A tyrosine near the end of the chain carries the largest side chain at this site on a peptidoglycan-binding protein from Anabaena. The surface around it is largely helical, mixing hydrophobic and polar groups with exposed backbone. The binder is a nanobody of 125 residues. All structures and outcomes here come from computation, and none has been measured.

Target: MNKLWKYGAITGIMFTMLVLDVSSALSAPKPKYSRCKNSQEYCLRRGDRGRLVDDLIGGLICVGIDNVNSEKKDDPDYAVFTEKVENAVKEFQKTANIKPDGIARPATIKAIQYGC

Starting nanobody: QVQLVESGGGSVQAGGSLRLSCVASGDTPSIKDLGWFRQAPGKEREGVAALLPKFGKAYYADSVKGRFTVSLDNAKNTVYLQMNSLKPEDTALYYCAAGTKLNVKPLKPEVYKYWGQGTQVTVSA

Folding the sequences together gives this model.
Amino acid sequence: MNKLWKYGAITGIMFTMLVLDVSSALSAPKPKYSRCKNSQEYCLRRGDRGRLVDDLIGGLICVGIDNVNSEKKDDPDYAVFTEKVENAVKEFQKTANIKPDGIARPATIKAIQYGC
Amino acid sequence: QVQLVESGGGSVQAGGSLRLSCVASGDTPSIKDLGWFRQAPGKEREGVAALLPKFGKAYYADSVKGRFTVSLDNAKNTVYLQMNSLKPEDTALYYCAAGTKLNVKPLKPEVYKYWGQGTQVTVSA
Repeated sequence: MNKLWKYGAITGIMFTMLVLDVSSALSAPKPKYSRCKNSQEYCLRRGDRGRLVDDLIGGLICVGIDNVNSEKKDDPDYAVFTEKVENAVKEFQKTANIKPDGIARPATIKAIQYGC
Repeated sequence: QVQLVESGGGSVQAGGSLRLSCVASGDTPSIKDLGWFRQAPGKEREGVAALLPKFGKAYYADSVKGRFTVSLDNAKNTVYLQMNSLKPEDTALYYCAAGTKLNVKPLKPEVYKYWGQGTQVTVSA
């Protein structure tokens, strides 16, 4: 589900020149990402949605967590940080000896990426 | 490629102790999970202990908690299984295993890619 970033990486310019062809066939709800306290970094949590949450879900599946969100595009919870995602993050945090608060902070995301 | 060689098995009376060693060689930086497994005659191979070195996390089967300790010497690429208060039901062929992907269920044998040849542990009453 990383199609949007393929277009966003070209020159650091926003999608204004290349977006004209983008069909709405995979249009997701507007992304929503929580920031970490006193930081510009993201601390993904319950209610967040978008590509970063989809990437997180993929990482959680990769490290062997069951019962995390469906990746089907027609699923209403597609790319949404649901209670299932929160519980999966807590399960991984316990494995990685990180405080199991269910918030995907940068340290948690790096640990998932290491494991995958 | 990772190669694993176990040693330290043997015969001991119940209540005794043994220390198993597993020396890893080859592409050891790729190792993310280390595990000890055992197989008794007529039984399926079962997880005994596992270590996730990056995170300092160890796992133990309920049957060995408090008696067995898994540890790692990074300088020697050697994982150990200290087995105390041994019981006859601990008699089995013990295997060292290594995985290149972390998994939250590290006592499951199917998550491991590399296996040693095994070392026999026999505990007499």

Numbering runs sequentially along each chain, without an antibody scheme. Each mutant is built on, and compared with, the best design so far, called the template.

## Mutant 1: V104N

Problem: The binder's Val104, in CDR3, packs against target Ile65, Phe92 and Thr95 and forms a backbone hydrogen bond with Val63. What happens with asparagine here?

Solution: The mutant is a far poorer predicted binder. The model cannot place it reliably, probably because a polar amide is costly to bury against this mostly hydrophobic patch.

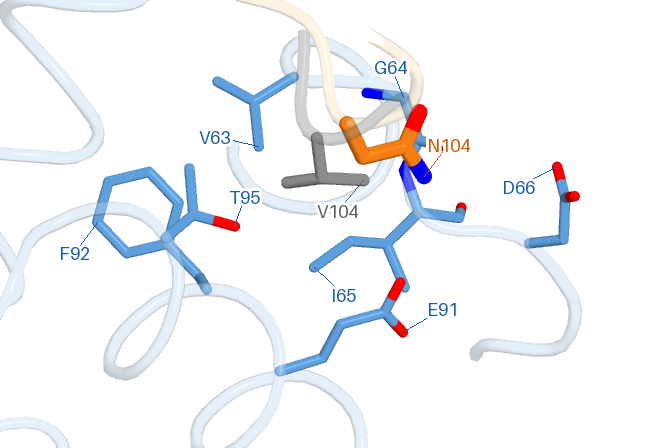
V104N laid onto the template's pose near Val63, Ile65, Phe92 and Thr95, with the old side chain gray, the new one orange and target residues blue. Here and below, any dashes link polar atoms that lie close in one sampled model; the text counts only contacts that most of the models share.

## Mutant 2: K54Q

Problem: In CDR2, the binder's Lys54 rests against the target's tyrosine, Tyr114. How does neutral glutamine compare?

Solution: K54Q is predicted to boost binding and enters the template. Gln54 still lies against Tyr114, while the binder's Phe55 gains contact with target Phe92 and Thr95, and its Val104 loses Phe92. Removing the charge may let CDR2 settle more closely.

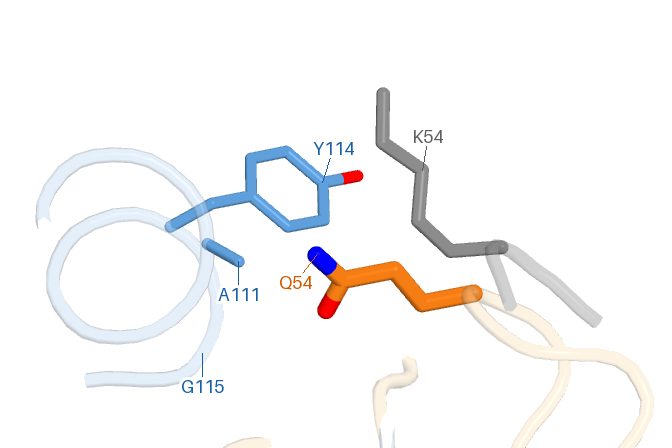
K54Q beside target Ala111, Tyr114 and Gly115.

## Mutant 3: V104I

Problem: The binder's Val104 now lies against target Ile65 and Thr95, keeping its backbone bond to Val63. What does isoleucine, one carbon larger, do?

Solution: By the model, this mutant is much less likely to bind. No dependable arrangement emerges, which suggests that space here is tight even for a hydrophobic group.

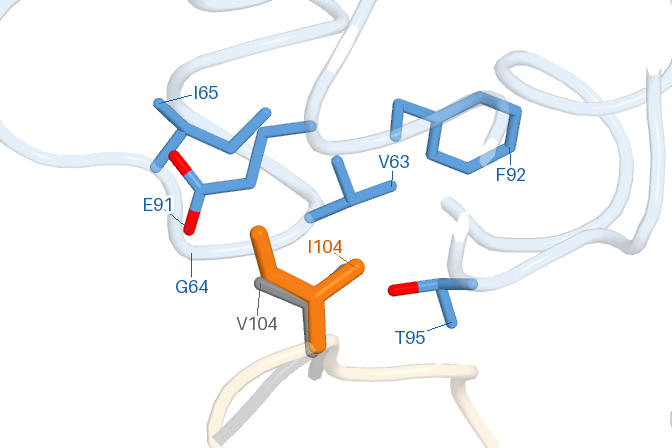
V104I with target Val63, Ile65, Phe92 and Thr95.

## Mutant 4: N103Y

Problem: The binder's Asn103, in CDR3, only brushes target Val63 and Gly64. What follows from putting tyrosine there?

Solution: The mutation is predicted to be severely damaging, and the docking becomes uncertain. A large ring may disturb the loop between binder residues 102 and 104, both of which bond to target backbone.

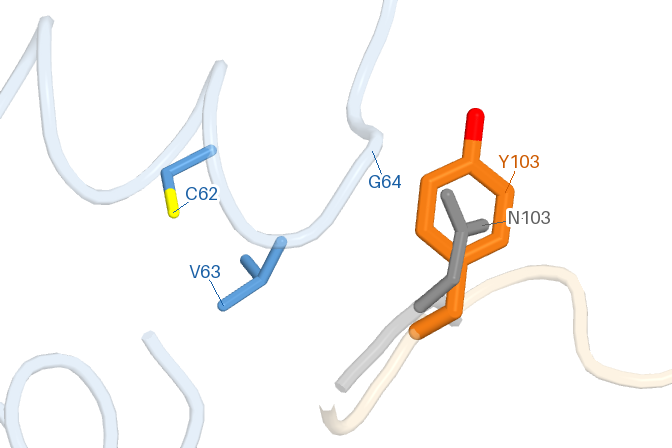
N103Y near target Cys62, Val63 and Gly64.

## Mutant 5: Y59L and L102G

Problem: The binder's Tyr59, in CDR2, grazes target Thr95 in this template. Its Leu102, in CDR3, packs against target Val63 and Gly115 and shares a backbone bond with Gly115. How do leucine at 59 and glycine at 102 fare together?

Solution: The pair is predicted to diminish binding greatly, leaving no trustworthy complex. Glycine removes packing and may loosen the loop, while leucine lacks tyrosine's hydroxyl. Their effects cannot be separated.

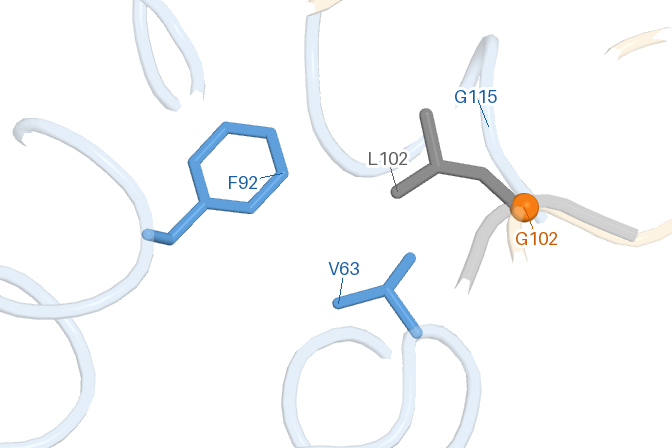
L102G laid onto the template's pose near target Val63, Phe92 and Gly115.

## Mutant 6: K57T

Problem: The binder's Lys57, in CDR2, makes only glancing contact with target Lys94 and Thr95. What does the shorter threonine do?

Solution: This mutant is a better predicted binder and becomes the template. Thr57 hydrogen-bonds to the backbone of target Thr95 and to Asn97, and the binder's Tyr59 regains a bond to Thr95 that it had at the start. A short hydroxyl-bearing side chain seems to suit this polar edge, and removing a positive charge near target Lys94 may also help.

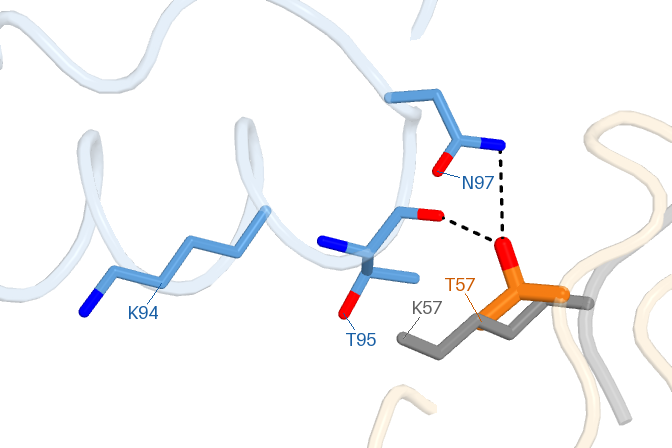
K57T with target Lys94, Thr95 and Asn97.

## Mutant 7: T57Y and K101Q

Problem: The binder's Thr57 bonds to target Thr95 and Asn97, and its Lys101, in CDR3, leans on target Cys62. What happens when they become tyrosine and glutamine?

Solution: The result is a much poorer predicted binder with no settled position on the target. Tyrosine's hydroxyl probably sits too far out to replace threonine's, but K101Q could also be responsible.

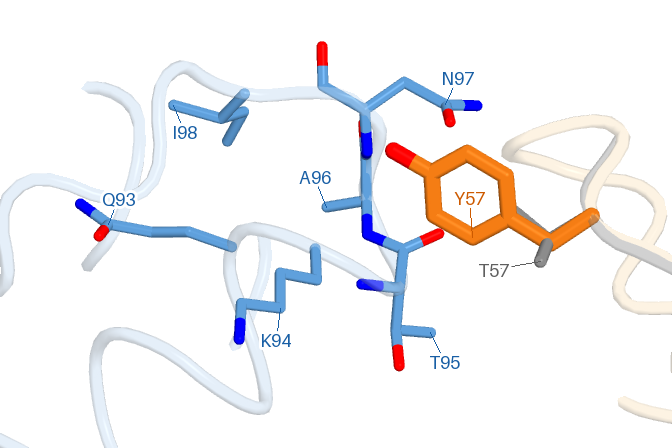
T57Y laid onto the template's pose near target Lys94, Thr95, Ala96 and Asn97.

## Mutant 8: T57K and K113D

Problem: The binder's Thr57, partner of target Thr95 and Asn97, returns to lysine. Its Lys113, in CDR3 with no lasting target contact, becomes aspartate. What is the combined effect?

Solution: The model finds this mutant far less likely to bind and cannot dock it with confidence. Lysine gives up threonine's hydroxyl, yet mutant 2 docks with Lys57 and differs from this one only by K113D. The charge reversal therefore seems to contribute, though the contacts do not show how.

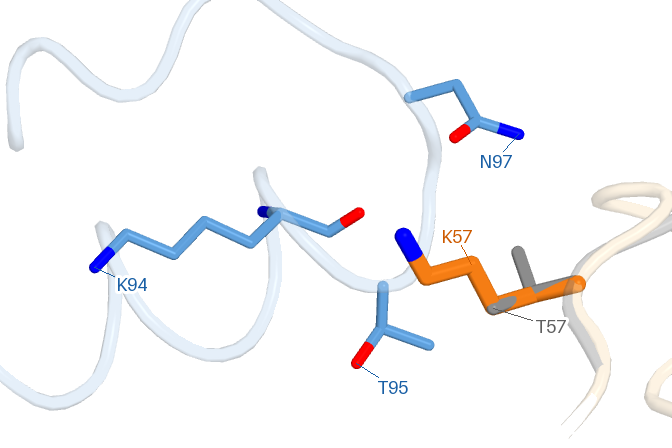
T57K laid onto the template's pose near target Lys94, Thr95 and Asn97.

## Mutant 9: V104I with Thr57

Problem: The binder's Val104 still touches target Val63, Ile65 and Thr95. How does isoleucine fare now that the template carries Thr57?

Solution: It is predicted to diminish binding, though less severely than before. Ile104 keeps valine's contacts and also reaches target Glu91 and Phe92. More contact need not mean a better fit, and the extra carbon may crowd the patch.

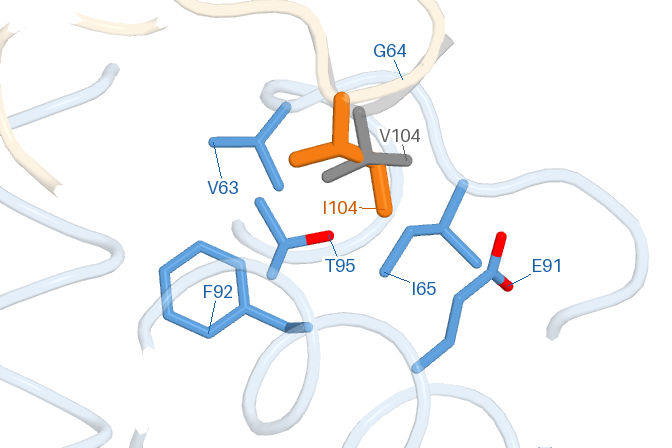
V104I with target Val63, Ile65, Glu91, Phe92 and Thr95.

## Mutant 10: K101L and N103R

Problem: The binder's Lys101 packs against target Cys62, and its Asn103 skims Val63 and Gly64. What do leucine and arginine bring to these positions?

Solution: Together they are predicted to be highly damaging, and no convincing complex forms. Arginine, like tyrosine earlier, may be too bulky at 103, although losing Lys101 could matter as much.

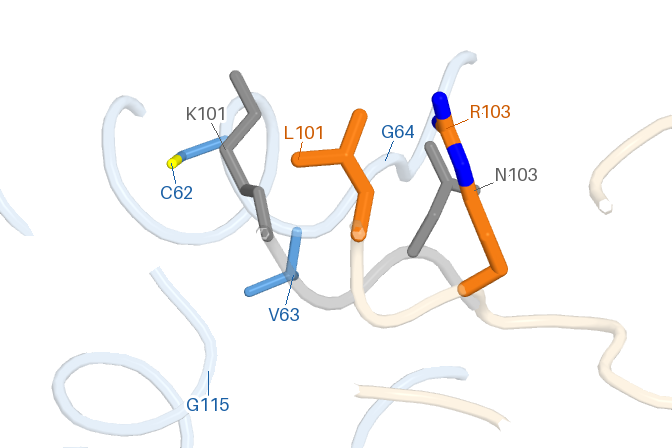
N103R and K101L near target Cys62, Val63, Gly64 and Gly115.

## Mutant 11: T100L and V111I

Problem: The binder's Thr100 and Val111 lie in CDR3, and neither touches the target consistently. What comes of changing them to leucine and isoleucine?

Solution: The pair is predicted to be advantageous, and both mutations join the template. Neither new residue makes steady target contact, but the binder's Lys32, in CDR1, now packs against target Gly115. Larger hydrophobic side chains might brace CDR3, though the contacts explain little and neither mutation can be credited alone.

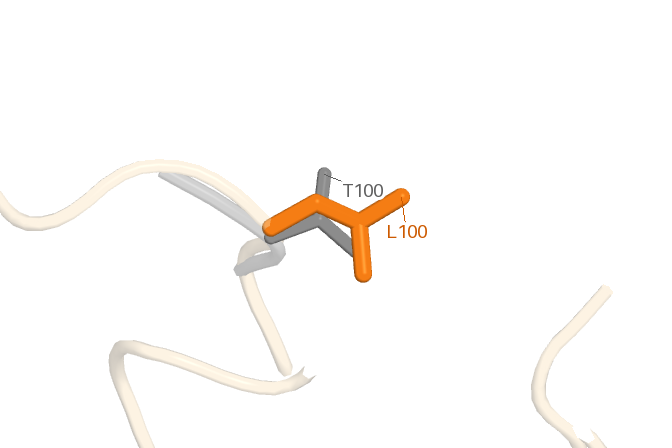
T100L, with no target residue close enough to draw.

## Mutant 12: L102W

Problem: The binder's Leu102 sits against target Val63 and Gly115, with a backbone bond to the latter. How does tryptophan compare?

Solution: L102W makes a far poorer predicted binder, whose placement is unresolved. The double ring is probably too large to allow the close approach that backbone pairing needs.

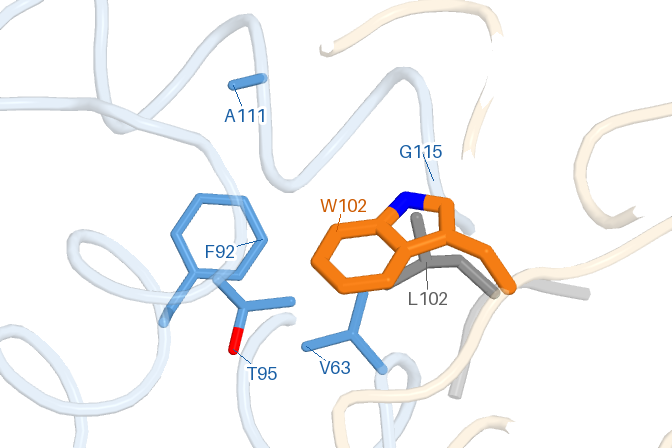
L102W with target Val63, Phe92, Thr95, Ala111 and Gly115.

## Mutant 13: P53V

Problem: The binder's Pro53, in CDR2, has no stable contact with the target. What does valine do in its place?

Solution: The mutation is predicted to be tolerated, with about the same outcome, so the template stays. Val53 also remains off the target. The binder's Lys32 trades its contact with target Gly115 for a bond to the Tyr114 backbone, and its Thr57 loses the bond to target Asn97. These shifts may roughly cancel.

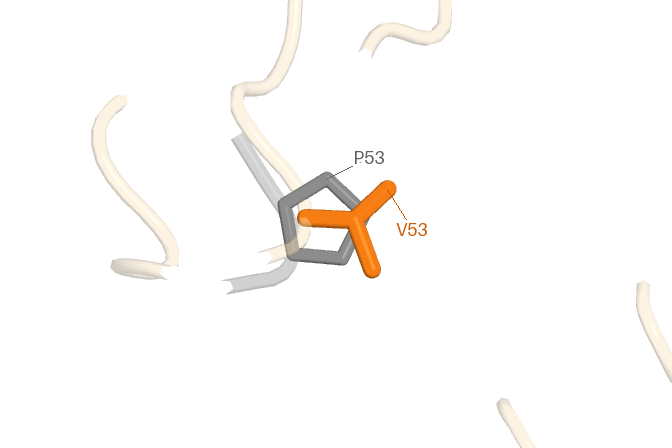
P53V, with no target residue within drawing range.

## Mutant 14: P106A

Problem: The binder's Pro106, in CDR3, likewise lacks a steady target partner. What is the effect of alanine?

Solution: Predicted binding is essentially unchanged, and the template keeps proline. Ala106 finds no partner either. The binder's Lys32, Thr57 and Tyr59 lose their links to target Gly115, Asn97 and Thr95 respectively, which suggests that these particular contacts are not essential.

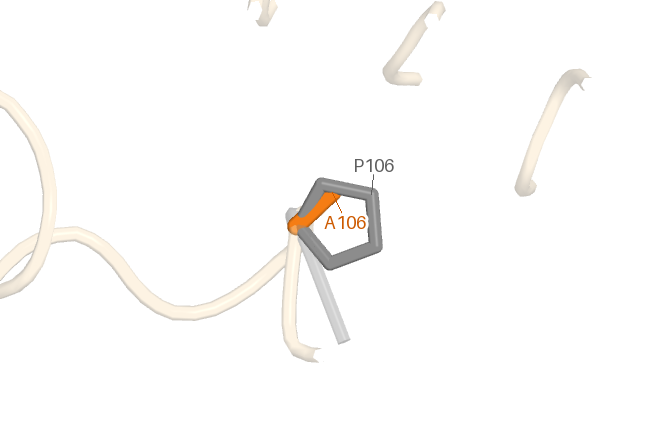
P106A, with no target residue near enough to show.

## Mutant 15: T57L

Problem: The binder's Thr57 hydrogen-bonds to target Asn97 and the Thr95 backbone. What happens with leucine as the sole mutation?

Solution: T57L is predicted to diminish binding sharply. Leu57 merely grazes target Thr95, Ala96 and Asn97. The binder's Phe55 loses its backbone bond to Asn97, its Lys101 leaves target Cys62, and its Tyr59 switches to the Thr95 backbone. Leucine cannot replace the hydroxyl and appears to unsettle the wider interface.

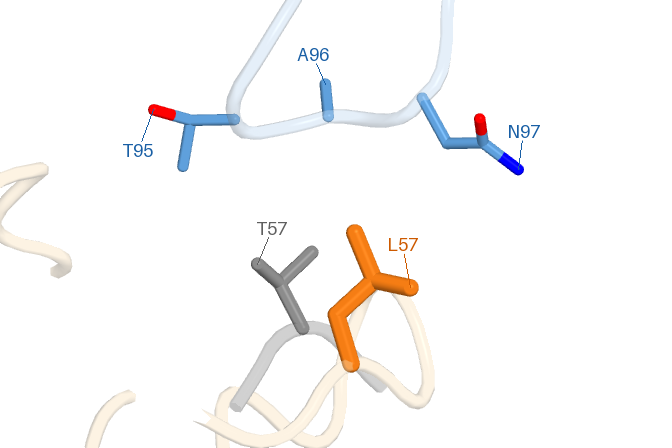
T57L beside target Thr95, Ala96 and Asn97.

## Mutant 16: Q54I

Problem: In this template, the binder's Gln54 packs against target Tyr114 and hydrogen-bonds to the backbone of target Ala111. How does isoleucine fare?

Solution: The mutant is much less likely to bind, by the model, and has no reliable orientation. Lysine and glutamine both offer a flexible stem and a polar tip, whereas branched isoleucine may fit badly and cannot make that bond.

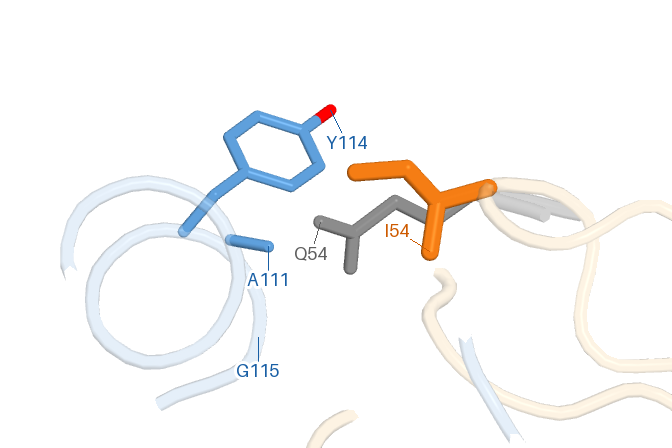
Q54I laid onto the template's pose near target Ala111, Tyr114 and Gly115.

## What the predictions favor

The best design is mutant 11, carrying K54Q, K57T, T100L and V111I. It is a far better predicted binder than the starting nanobody, although its modelled interface is only moderately confident.

Final nanobody: QVQLVESGGGSVQAGGSLRLSCVASGDTPSIKDLGWFRQAPGKEREGVAALLPQFGTAYYADSVKGRFTVSLDNAKNTVYLQMNSLKPEDTALYYCAAGLKLNVKPLKPEIYKYWGQGTQVTVSA

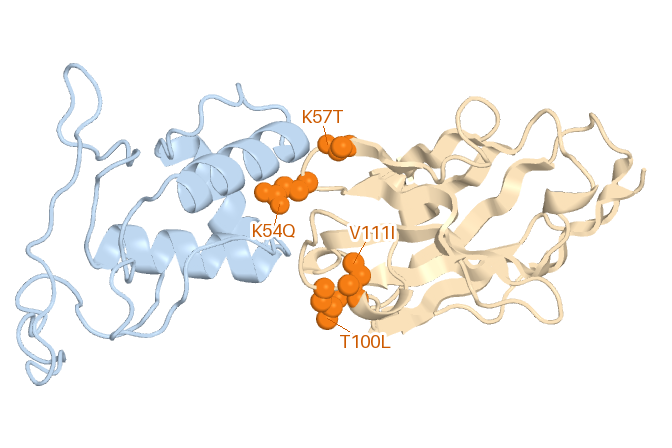
The final complex, with the target pale blue, the binder pale orange and side chains that differ from the start as orange spheres.

In CDR2, the predictions favor glutamine at 54 against target Tyr114 and Ala111, and a small hydrogen-bonding threonine at 57 beside target Thr95 and Asn97. Between them, the binder's Phe55, never varied, covers target Phe92, Thr95, Ala96 and Ala111.

In CDR3, they favor modest hydrophobic side chains, leucine at 102 and valine at 104, whose backbones pair with target Gly115 and Val63. The binder's Lys105, also never varied, forms salt bridges with target Asp66 and Glu91. Behind the interface, its Leu100 and Ile111 are favored as a pair.

The model argues against extra bulk at binder positions 102 to 104, asparagine at 104, aspartate at 113, and hydrophobic replacements for the polar side chains at 54 and 57.